User: The target is molybdopterin converting factor subunit 1, from Archaea.

Target sequence: MRVQVKLFASYREVVGVRQLAWTLRDGETLGALVDAVVDAYPRLRGHRDTMFLAVNRAYAQPDVVLRDGDEVALLPPVSGGFE

Starting minibinder sequence: MEKKKEREELRARRRREYRALKRLAARVFDEAVGGADDEAFAKLASLFRDALEGDDDAYRELIKALRELFPPDAVDFLAIVLEVFRNHKKAMKQ

Every structure and outcome here reflects a computed prediction, not a laboratory measurement.

How would binding shift if the binder took on Arg13Ser?

Model: It would probably not shift. Arg13, on the binder's first helix, only grazes target Gln61, and serine makes no lasting contact. Binder Leu24 also loses contact with target Val78, at little apparent cost. The starting design remains the parent sequence.

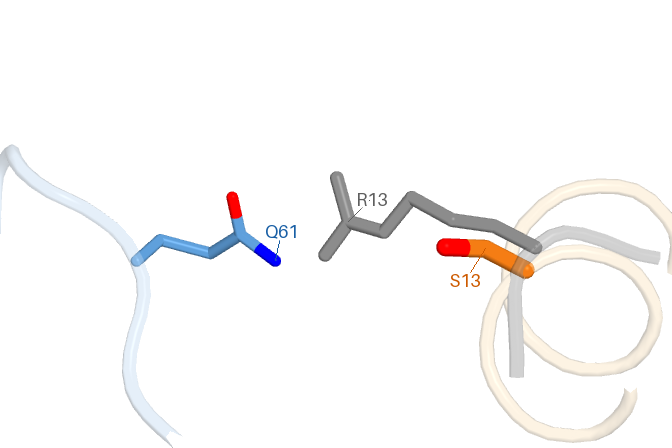
Arg13Ser near target Gln61, with the old side chain gray, the new one orange and target residues blue. Dashes in these pictures mark polar contacts in a single prediction; the text goes by what most predictions agree on, which may be fewer bonds.

User: Consider Glu31Gln. Does it raise, lower or preserve binding?

Model: It is predicted to raise it greatly. On the first helix, Glu31 has no stable partner, whereas Gln31 rests against target Val78. Binder Phe77 gains target Leu75, while binder Arg23 and Leu24 let go of Val78. A neutral amide may be easier than a charged carboxylate to place beside a hydrophobic valine. This mutant becomes the parent sequence.

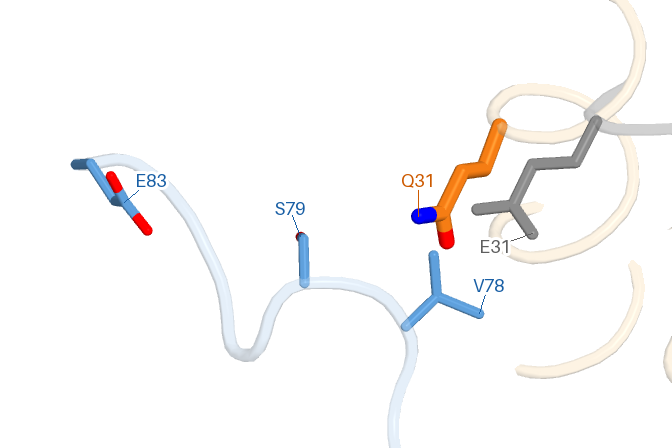
Glu31Gln with the target's Val78, Ser79 and Glu83.

User: What is the expected outcome of Ala20Tyr with Glu83Pro?

Model: Probably much diminished binding. In the parent sequence, Ala20 fits against target Phe52, and binder Glu83, on the fourth helix, forms a salt bridge with target Arg57. The mutant has no reliable bound arrangement. Tyrosine may crowd a small space, while proline removes the charge and may disrupt the helix, but their effects cannot be separated. Neither is kept.

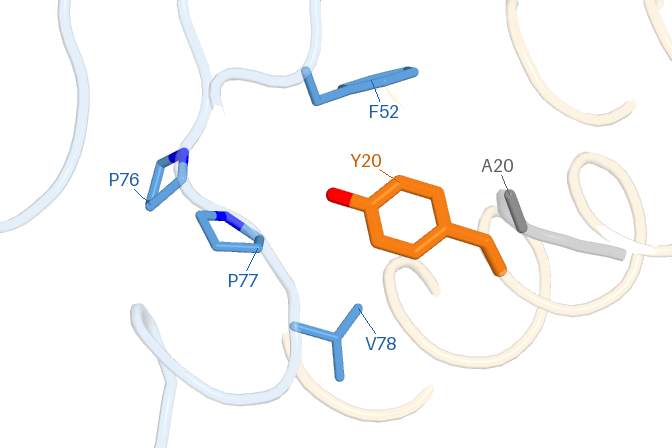
Ala20Tyr with target Phe52, Pro76, Pro77 and Val78.

User: How would binding shift with Val81Ile?

Model: It would likely weaken sharply. Binder Val81, on the fourth helix, only brushes target Leu75, yet the isoleucine mutant cannot be placed on the target with confidence. That light contact does not explain so large a loss, though there may be no room for an extra carbon. Val81 stays.

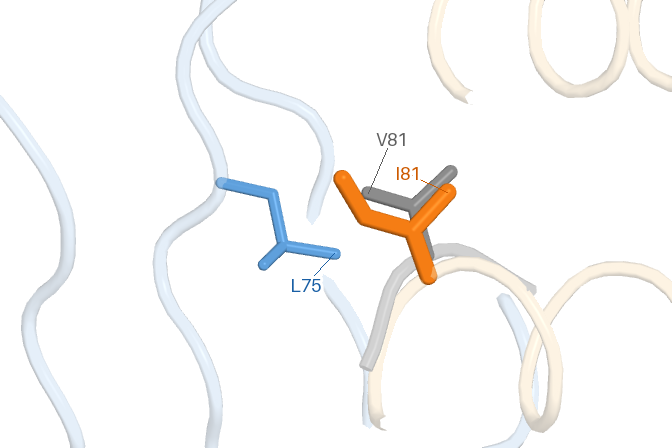
Val81Ile beside target Leu75.

User: Does Glu17Arg raise, lower or preserve binding?

Model: It lowers predicted binding greatly. Binder Glu17, on the first helix, lies against target Tyr59 and hydrogen bonds to target Gln61. With arginine, no dependable complex emerges. Replacing a hydrogen bond acceptor with a longer, positively charged donor plausibly spoils that fit, so Glu17 stays.

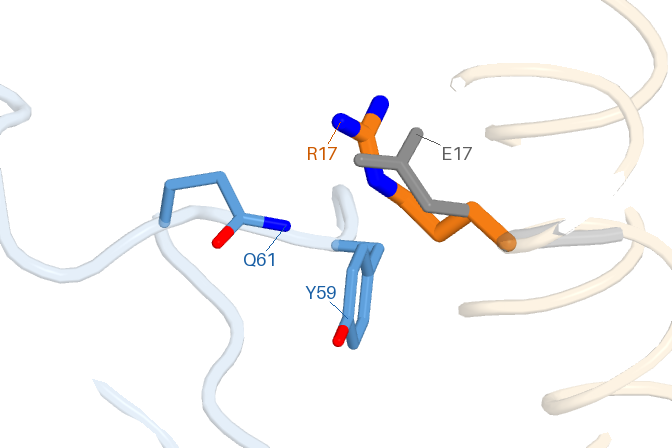
Glu17Arg laid onto the parent's pose, with target Tyr59 and Gln61.

User: What is the expected outcome of Leu24Ser?

Model: Probably a large loss of binding. Binder Leu24, also on the first helix, nestles against target Phe52 and Pro77, and the serine mutant's placement is uncertain. A small polar side chain presumably cannot cover those nonpolar rings as leucine does. The parent sequence is unchanged.

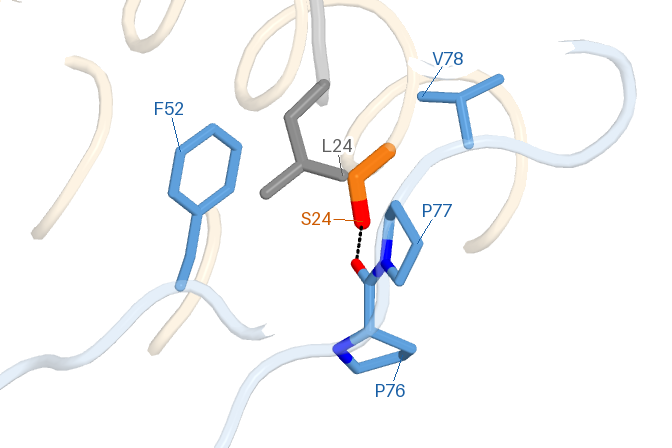
Leu24Ser with target Phe52, Pro76, Pro77 and Val78.

User: How would binding shift with Asp73Gly and Asp76Tyr together?

Model: It would likely become far weaker. Both aspartates, on the binder's fourth helix, form salt bridges with target Arg12. Asp73 also pairs with target Arg18, and Asp76 touches target Phe8. The mutant has no trustworthy pose. Removing both negative partners of the arginines is a plausible cause, and glycine may also loosen the helix. Neither mutation is kept.

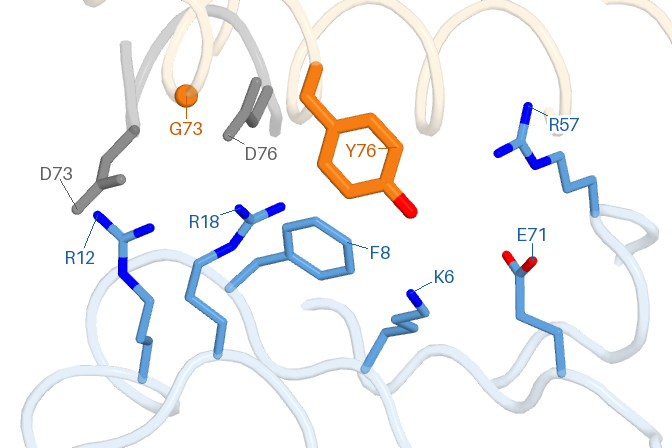
Asp73Gly and Asp76Tyr with target residues including Phe8, Arg12 and Arg18.

User: Consider Asp76Glu with Phe77Lys. What happens to binding?

Model: It is predicted to fall steeply. Binder Phe77 sits in a nonpolar patch formed by target Phe8, Ala9, Leu75 and Pro76, and the mutant cannot be positioned reliably. Lysine would bring a charge into that patch, which seems the harsher change, but the longer glutamate could also disturb the salt bridge to target Arg12. The parent sequence stands.

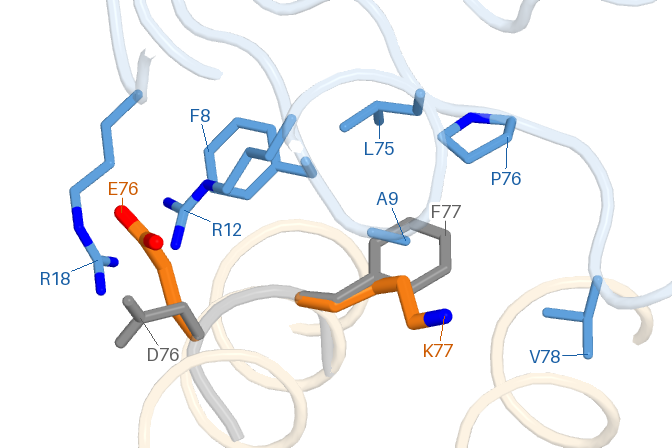
Asp76Glu and Phe77Lys laid onto the parent's pose, with target residues including Phe8, Arg12, Leu75 and Pro76.

User: What is the expected outcome of Phe77Tyr with Ile80Glu?

Model: Probably improved binding. Binder Tyr77 keeps the ring's nonpolar contacts, reaches target Ser79 and adds a hydrogen bond to the backbone of target Pro76. Binder Glu80 retains isoleucine's contacts with target Phe8, Arg57 and Leu75, adds Ala73, and forms salt bridges with Lys6 and Arg57.

Nearby, binder Val81 settles against Leu75, while binder Glu83 loses its salt bridge to Arg57. Both mutations add polar interactions without giving up packing, so either could be responsible. Both enter the parent sequence.

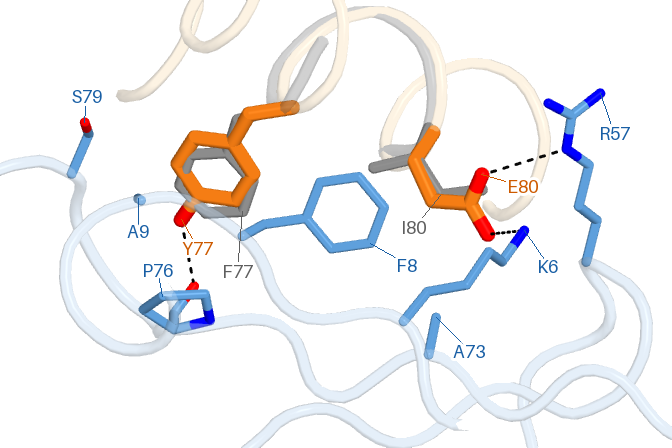
Phe77Tyr and Ile80Glu with target residues including Lys6, Phe8, Arg57 and Pro76.

User: How would binding shift with Glu17Leu and Ala20Ser?

Model: It would likely weaken greatly. The binder moves on the target: Leu17 meets target Phe52 in place of Tyr59 and Gln61, and Ser20 lies by target Val78. Binder Leu21 and Leu24 both leave Phe52, and Leu21 also leaves Tyr59. New contacts, such as binder Arg13 with Tyr59, apparently do not compensate. Neither mutation is carried forward.

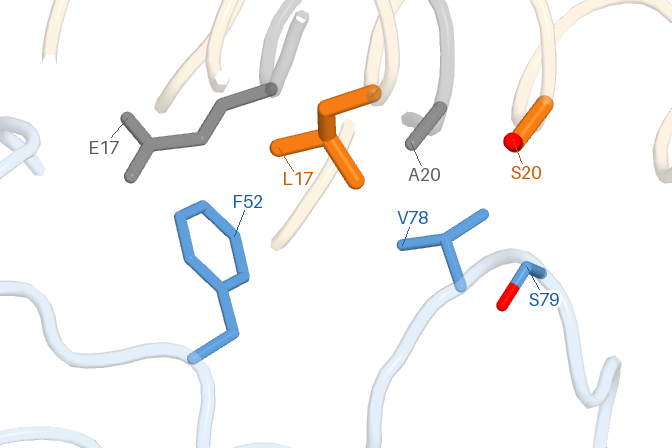
Glu17Leu and Ala20Ser with target Phe52, Val78 and Ser79, the old binder laid onto the new pose.

User: Does Arg27Gly raise, lower or preserve binding?

Model: It raises predicted binding. Binder Arg27, on the first helix, hydrogen bonds to the backbone of target Pro77 and leans on target Val78, which glycine only skims. Binder Val28 now reaches Val78, although binder Gln31 and Tyr77 lose target Ser79. Removing a bulky side chain may let the target loop settle differently, but the contacts do not clearly explain the gain. Gly27 joins the parent sequence.

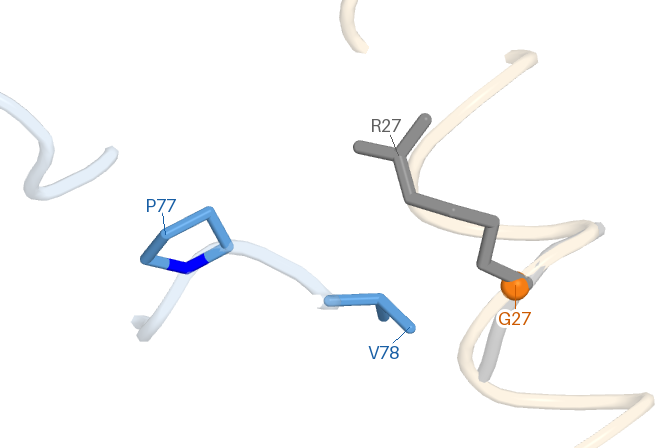
Arg27Gly with target Pro77 and Val78.

User: What is the expected outcome of Glu17Lys with Gln31Glu?

Model: Probably much diminished binding. Binder Lys17 touches and hydrogen bonds to target Tyr59, but the bond to target Gln61 is gone. Binder Glu31 meets target Phe82, while binder Leu21 loses Tyr59 and binder Val28 loses target Val78. Earlier single mutants disfavor both a basic residue at 17 and glutamate at 31, so each may contribute. Both are dropped.

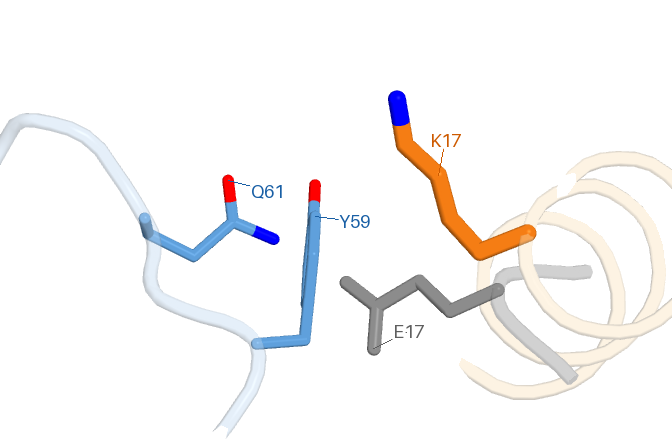
Glu17Lys with target Tyr59 and Gln61.

User: How would binding shift with Gly27Ala and Asp76Gln?

Model: It would likely weaken a great deal. The binder changes position, and neither new residue holds a steady contact. Binder Asp76's salt bridges to target Arg12 and Arg18 disappear along with its contact with Phe8, and binder Val28 leaves target Val78. The lost charge is a reasonable suspect, though alanine's added methyl may matter too. The parent sequence is retained.

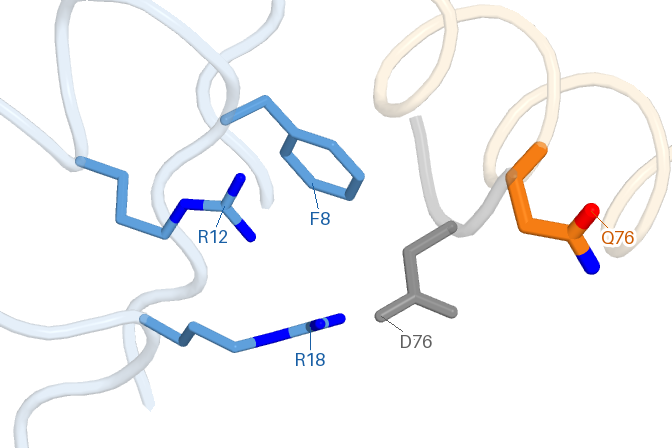
Asp76Gln with target Phe8, Arg12 and Arg18.

User: Consider Leu21Gln with Leu24Ala. Does binding rise, fall or hold?

Model: It falls sharply in the prediction. The two binder leucines cover target Phe52, with Leu21 also reaching Tyr59 and Leu24 reaching Pro77. Gln21 still meets Phe52, but Ala24 only grazes target Val78 and Ser79. The binder slides, gaining contacts elsewhere while its Glu17 loses target Tyr59 and Gln61. This suggests the leucines help hold the first helix in place, and both stay.

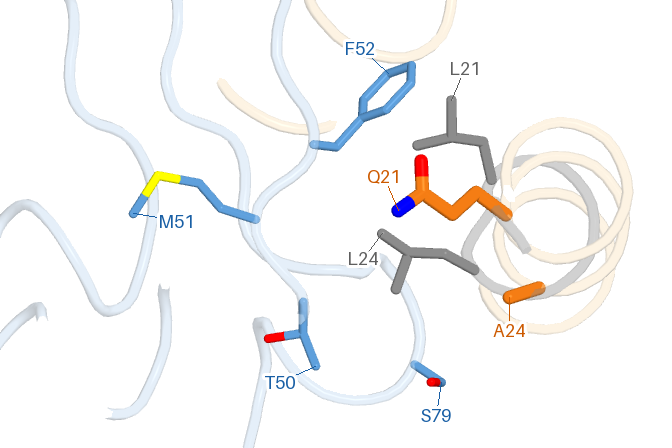
Leu21Gln and Leu24Ala with target Thr50, Met51, Phe52 and Ser79, the old binder laid onto the new pose.

User: What is the expected outcome of Glu80Val with Asn87His?

Model: Probably diminished binding. Binder Val80 keeps target Phe8 and Leu75 but loses Ala73 and the salt bridges to Lys6 and Arg57. Farther along the fourth helix, His87 touches target Ala58, replacing asparagine's hydrogen bond to the Arg57 backbone. The cost could lie in valine's shorter reach or in the missing polar interactions. Neither mutation is kept.

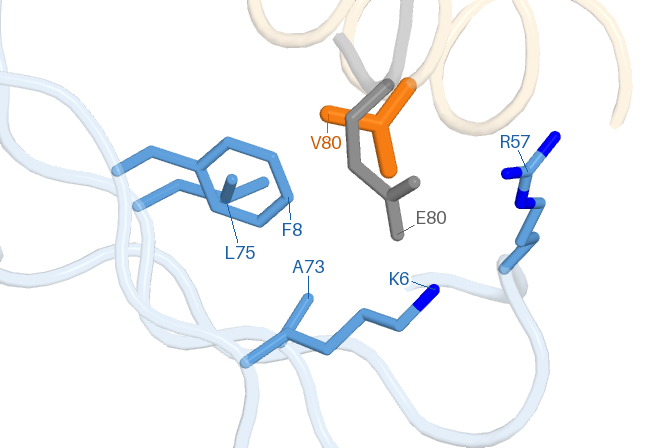
Glu80Val with target Lys6, Phe8, Arg57, Ala73 and Leu75.

User: How would binding shift with Val81Leu and Val84Leu?

Model: It would likely be far weaker. Binder Val81 rests on target Leu75, and binder Val84 fits among target Ala54, Arg57 and Tyr59. With leucines, no convincing complex is predicted. Together with Val81Ile, this hints at a close fit with little spare room, although position 84 is not tested alone. Both valines stay.

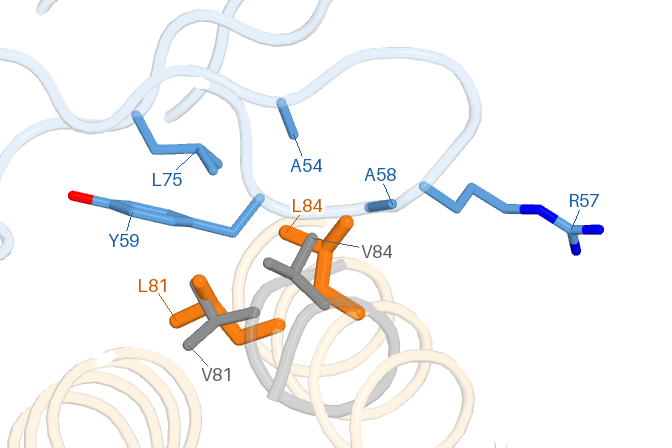
Val81Leu and Val84Leu with target Ala54, Arg57, Ala58, Tyr59 and Leu75.

User: Do Leu66Ala and Glu80Met together raise, lower or preserve binding?

Model: They are predicted to raise it. Binder Met80 gives up glutamate's salt bridges but still lies against target Phe8, Arg57, Ala73 and Leu75. Binder Glu83 regains its salt bridge to Arg57, and binder Asp76 adds packing against target Arg12.

A long, flexible nonpolar side chain may suit this largely hydrophobic spot while freeing Arg57 for Glu83. Position 66, on the binder's third helix, has no stable target contact before or after, but an indirect effect remains possible. Both mutations enter the parent sequence.

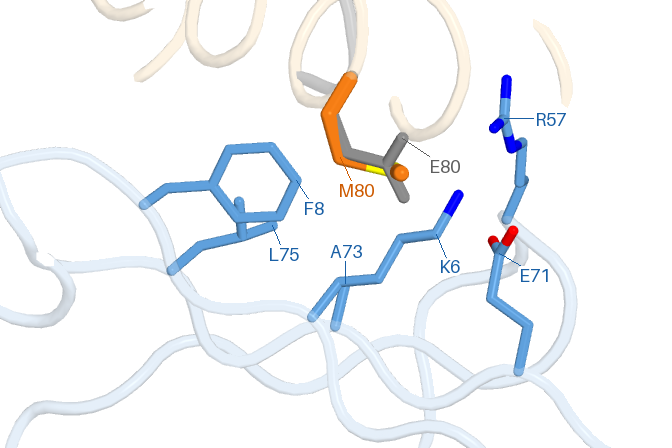
Glu80Met with target Lys6, Phe8, Arg57, Glu71, Ala73 and Leu75.

User: What is the expected outcome of Tyr18Ala?

Model: Probably unchanged binding. Neither tyrosine nor alanine at this position on the binder's first helix keeps in contact with the target, which may be why removing a large ring matters so little. The parent sequence keeps Tyr18.

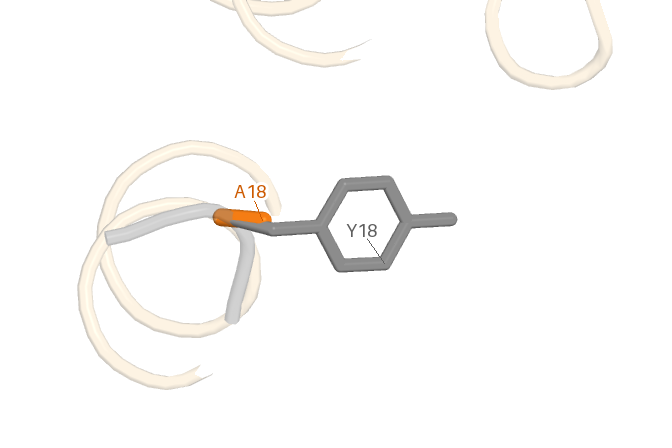
Tyr18Ala, with no target residue close enough to be drawn.

User: How would binding shift with Asp73Glu and Asp76Tyr?

Model: It would likely weaken. Binder Glu73 preserves the salt bridges to target Arg12 and Arg18. Binder Tyr76 still touches target Phe8 and adds a hydrogen bond to target Lys6, but loses aspartate's packing and salt bridge with Arg12. That exchange is the more visible difference, though neither mutation is isolated. Neither is kept.

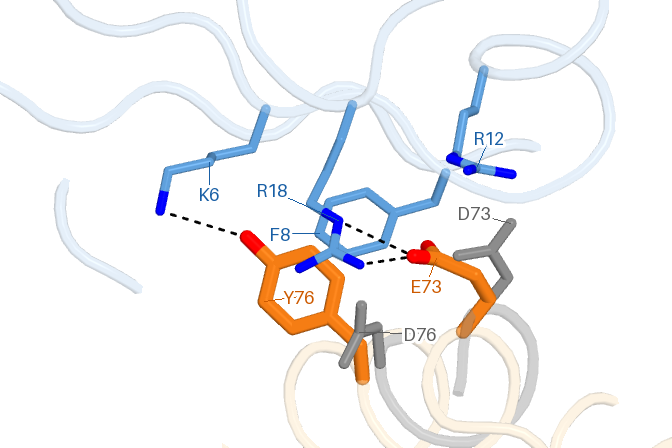
Asp73Glu and Asp76Tyr with target Lys6, Phe8, Arg12 and Arg18.

User: Which design comes out best overall?

Model: The one carrying Arg27Gly, Glu31Gln, Leu66Ala, Phe77Tyr and Ile80Met relative to the start. It is predicted to bind far better than the starting design, and its interface is modelled with confidence.

Its sequence: MEKKKEREELRARRRREYRALKRLAAGVFDQAVGGADDEAFAKLASLFRDALEGDDDAYRELIKAARELFPPDAVDYLAMVLEVFRNHKKAMKQ

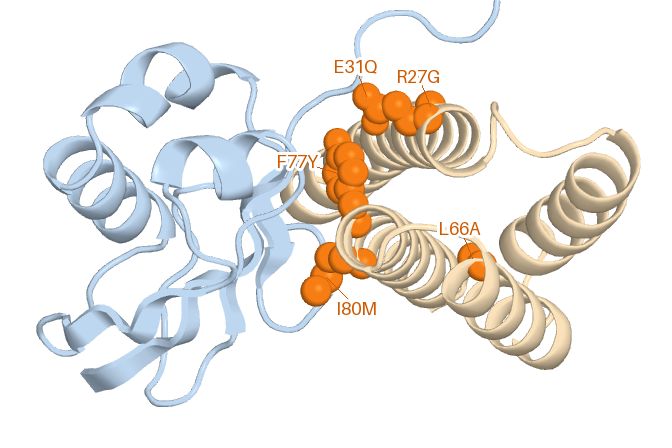
The whole final complex, with the target pale blue, the binder pale orange and side chains that differ from the start as orange spheres.

User: What does this target want from a binder?

Model: The predictions favor two helices that cover its nonpolar surface, with polar partners around the edges. On the binder's fourth helix, they favor an aromatic ring at 77 against target Phe8, Ala9, Leu75 and Pro76, where tyrosine can also bond to the backbone. Position 80 appears to suit a long side chain such as methionine, and 81 and 84 compact valines. Acidic residues at binder positions 73, 76 and 83 meet the target's arginines at 12, 18 and 57, while binder Asn87 bonds to the Arg57 backbone.

On the first helix, the predictions favor Glu17 facing target Tyr59 and Gln61, with a small Ala20 and leucines at 21 and 24 around target Phe52. Near target Val78, they favor binder Gly27 over arginine and neutral Gln31 over glutamate, with Val28 supplying nonpolar contact.

In the binder, they argue against a positive charge at 17, a small polar residue at 24 and extra bulk at 81. With less certainty, because the evidence comes from paired mutations, they also discourage removing the acid at 76, placing lysine at 77 or proline at 83, and enlarging 20 or 84.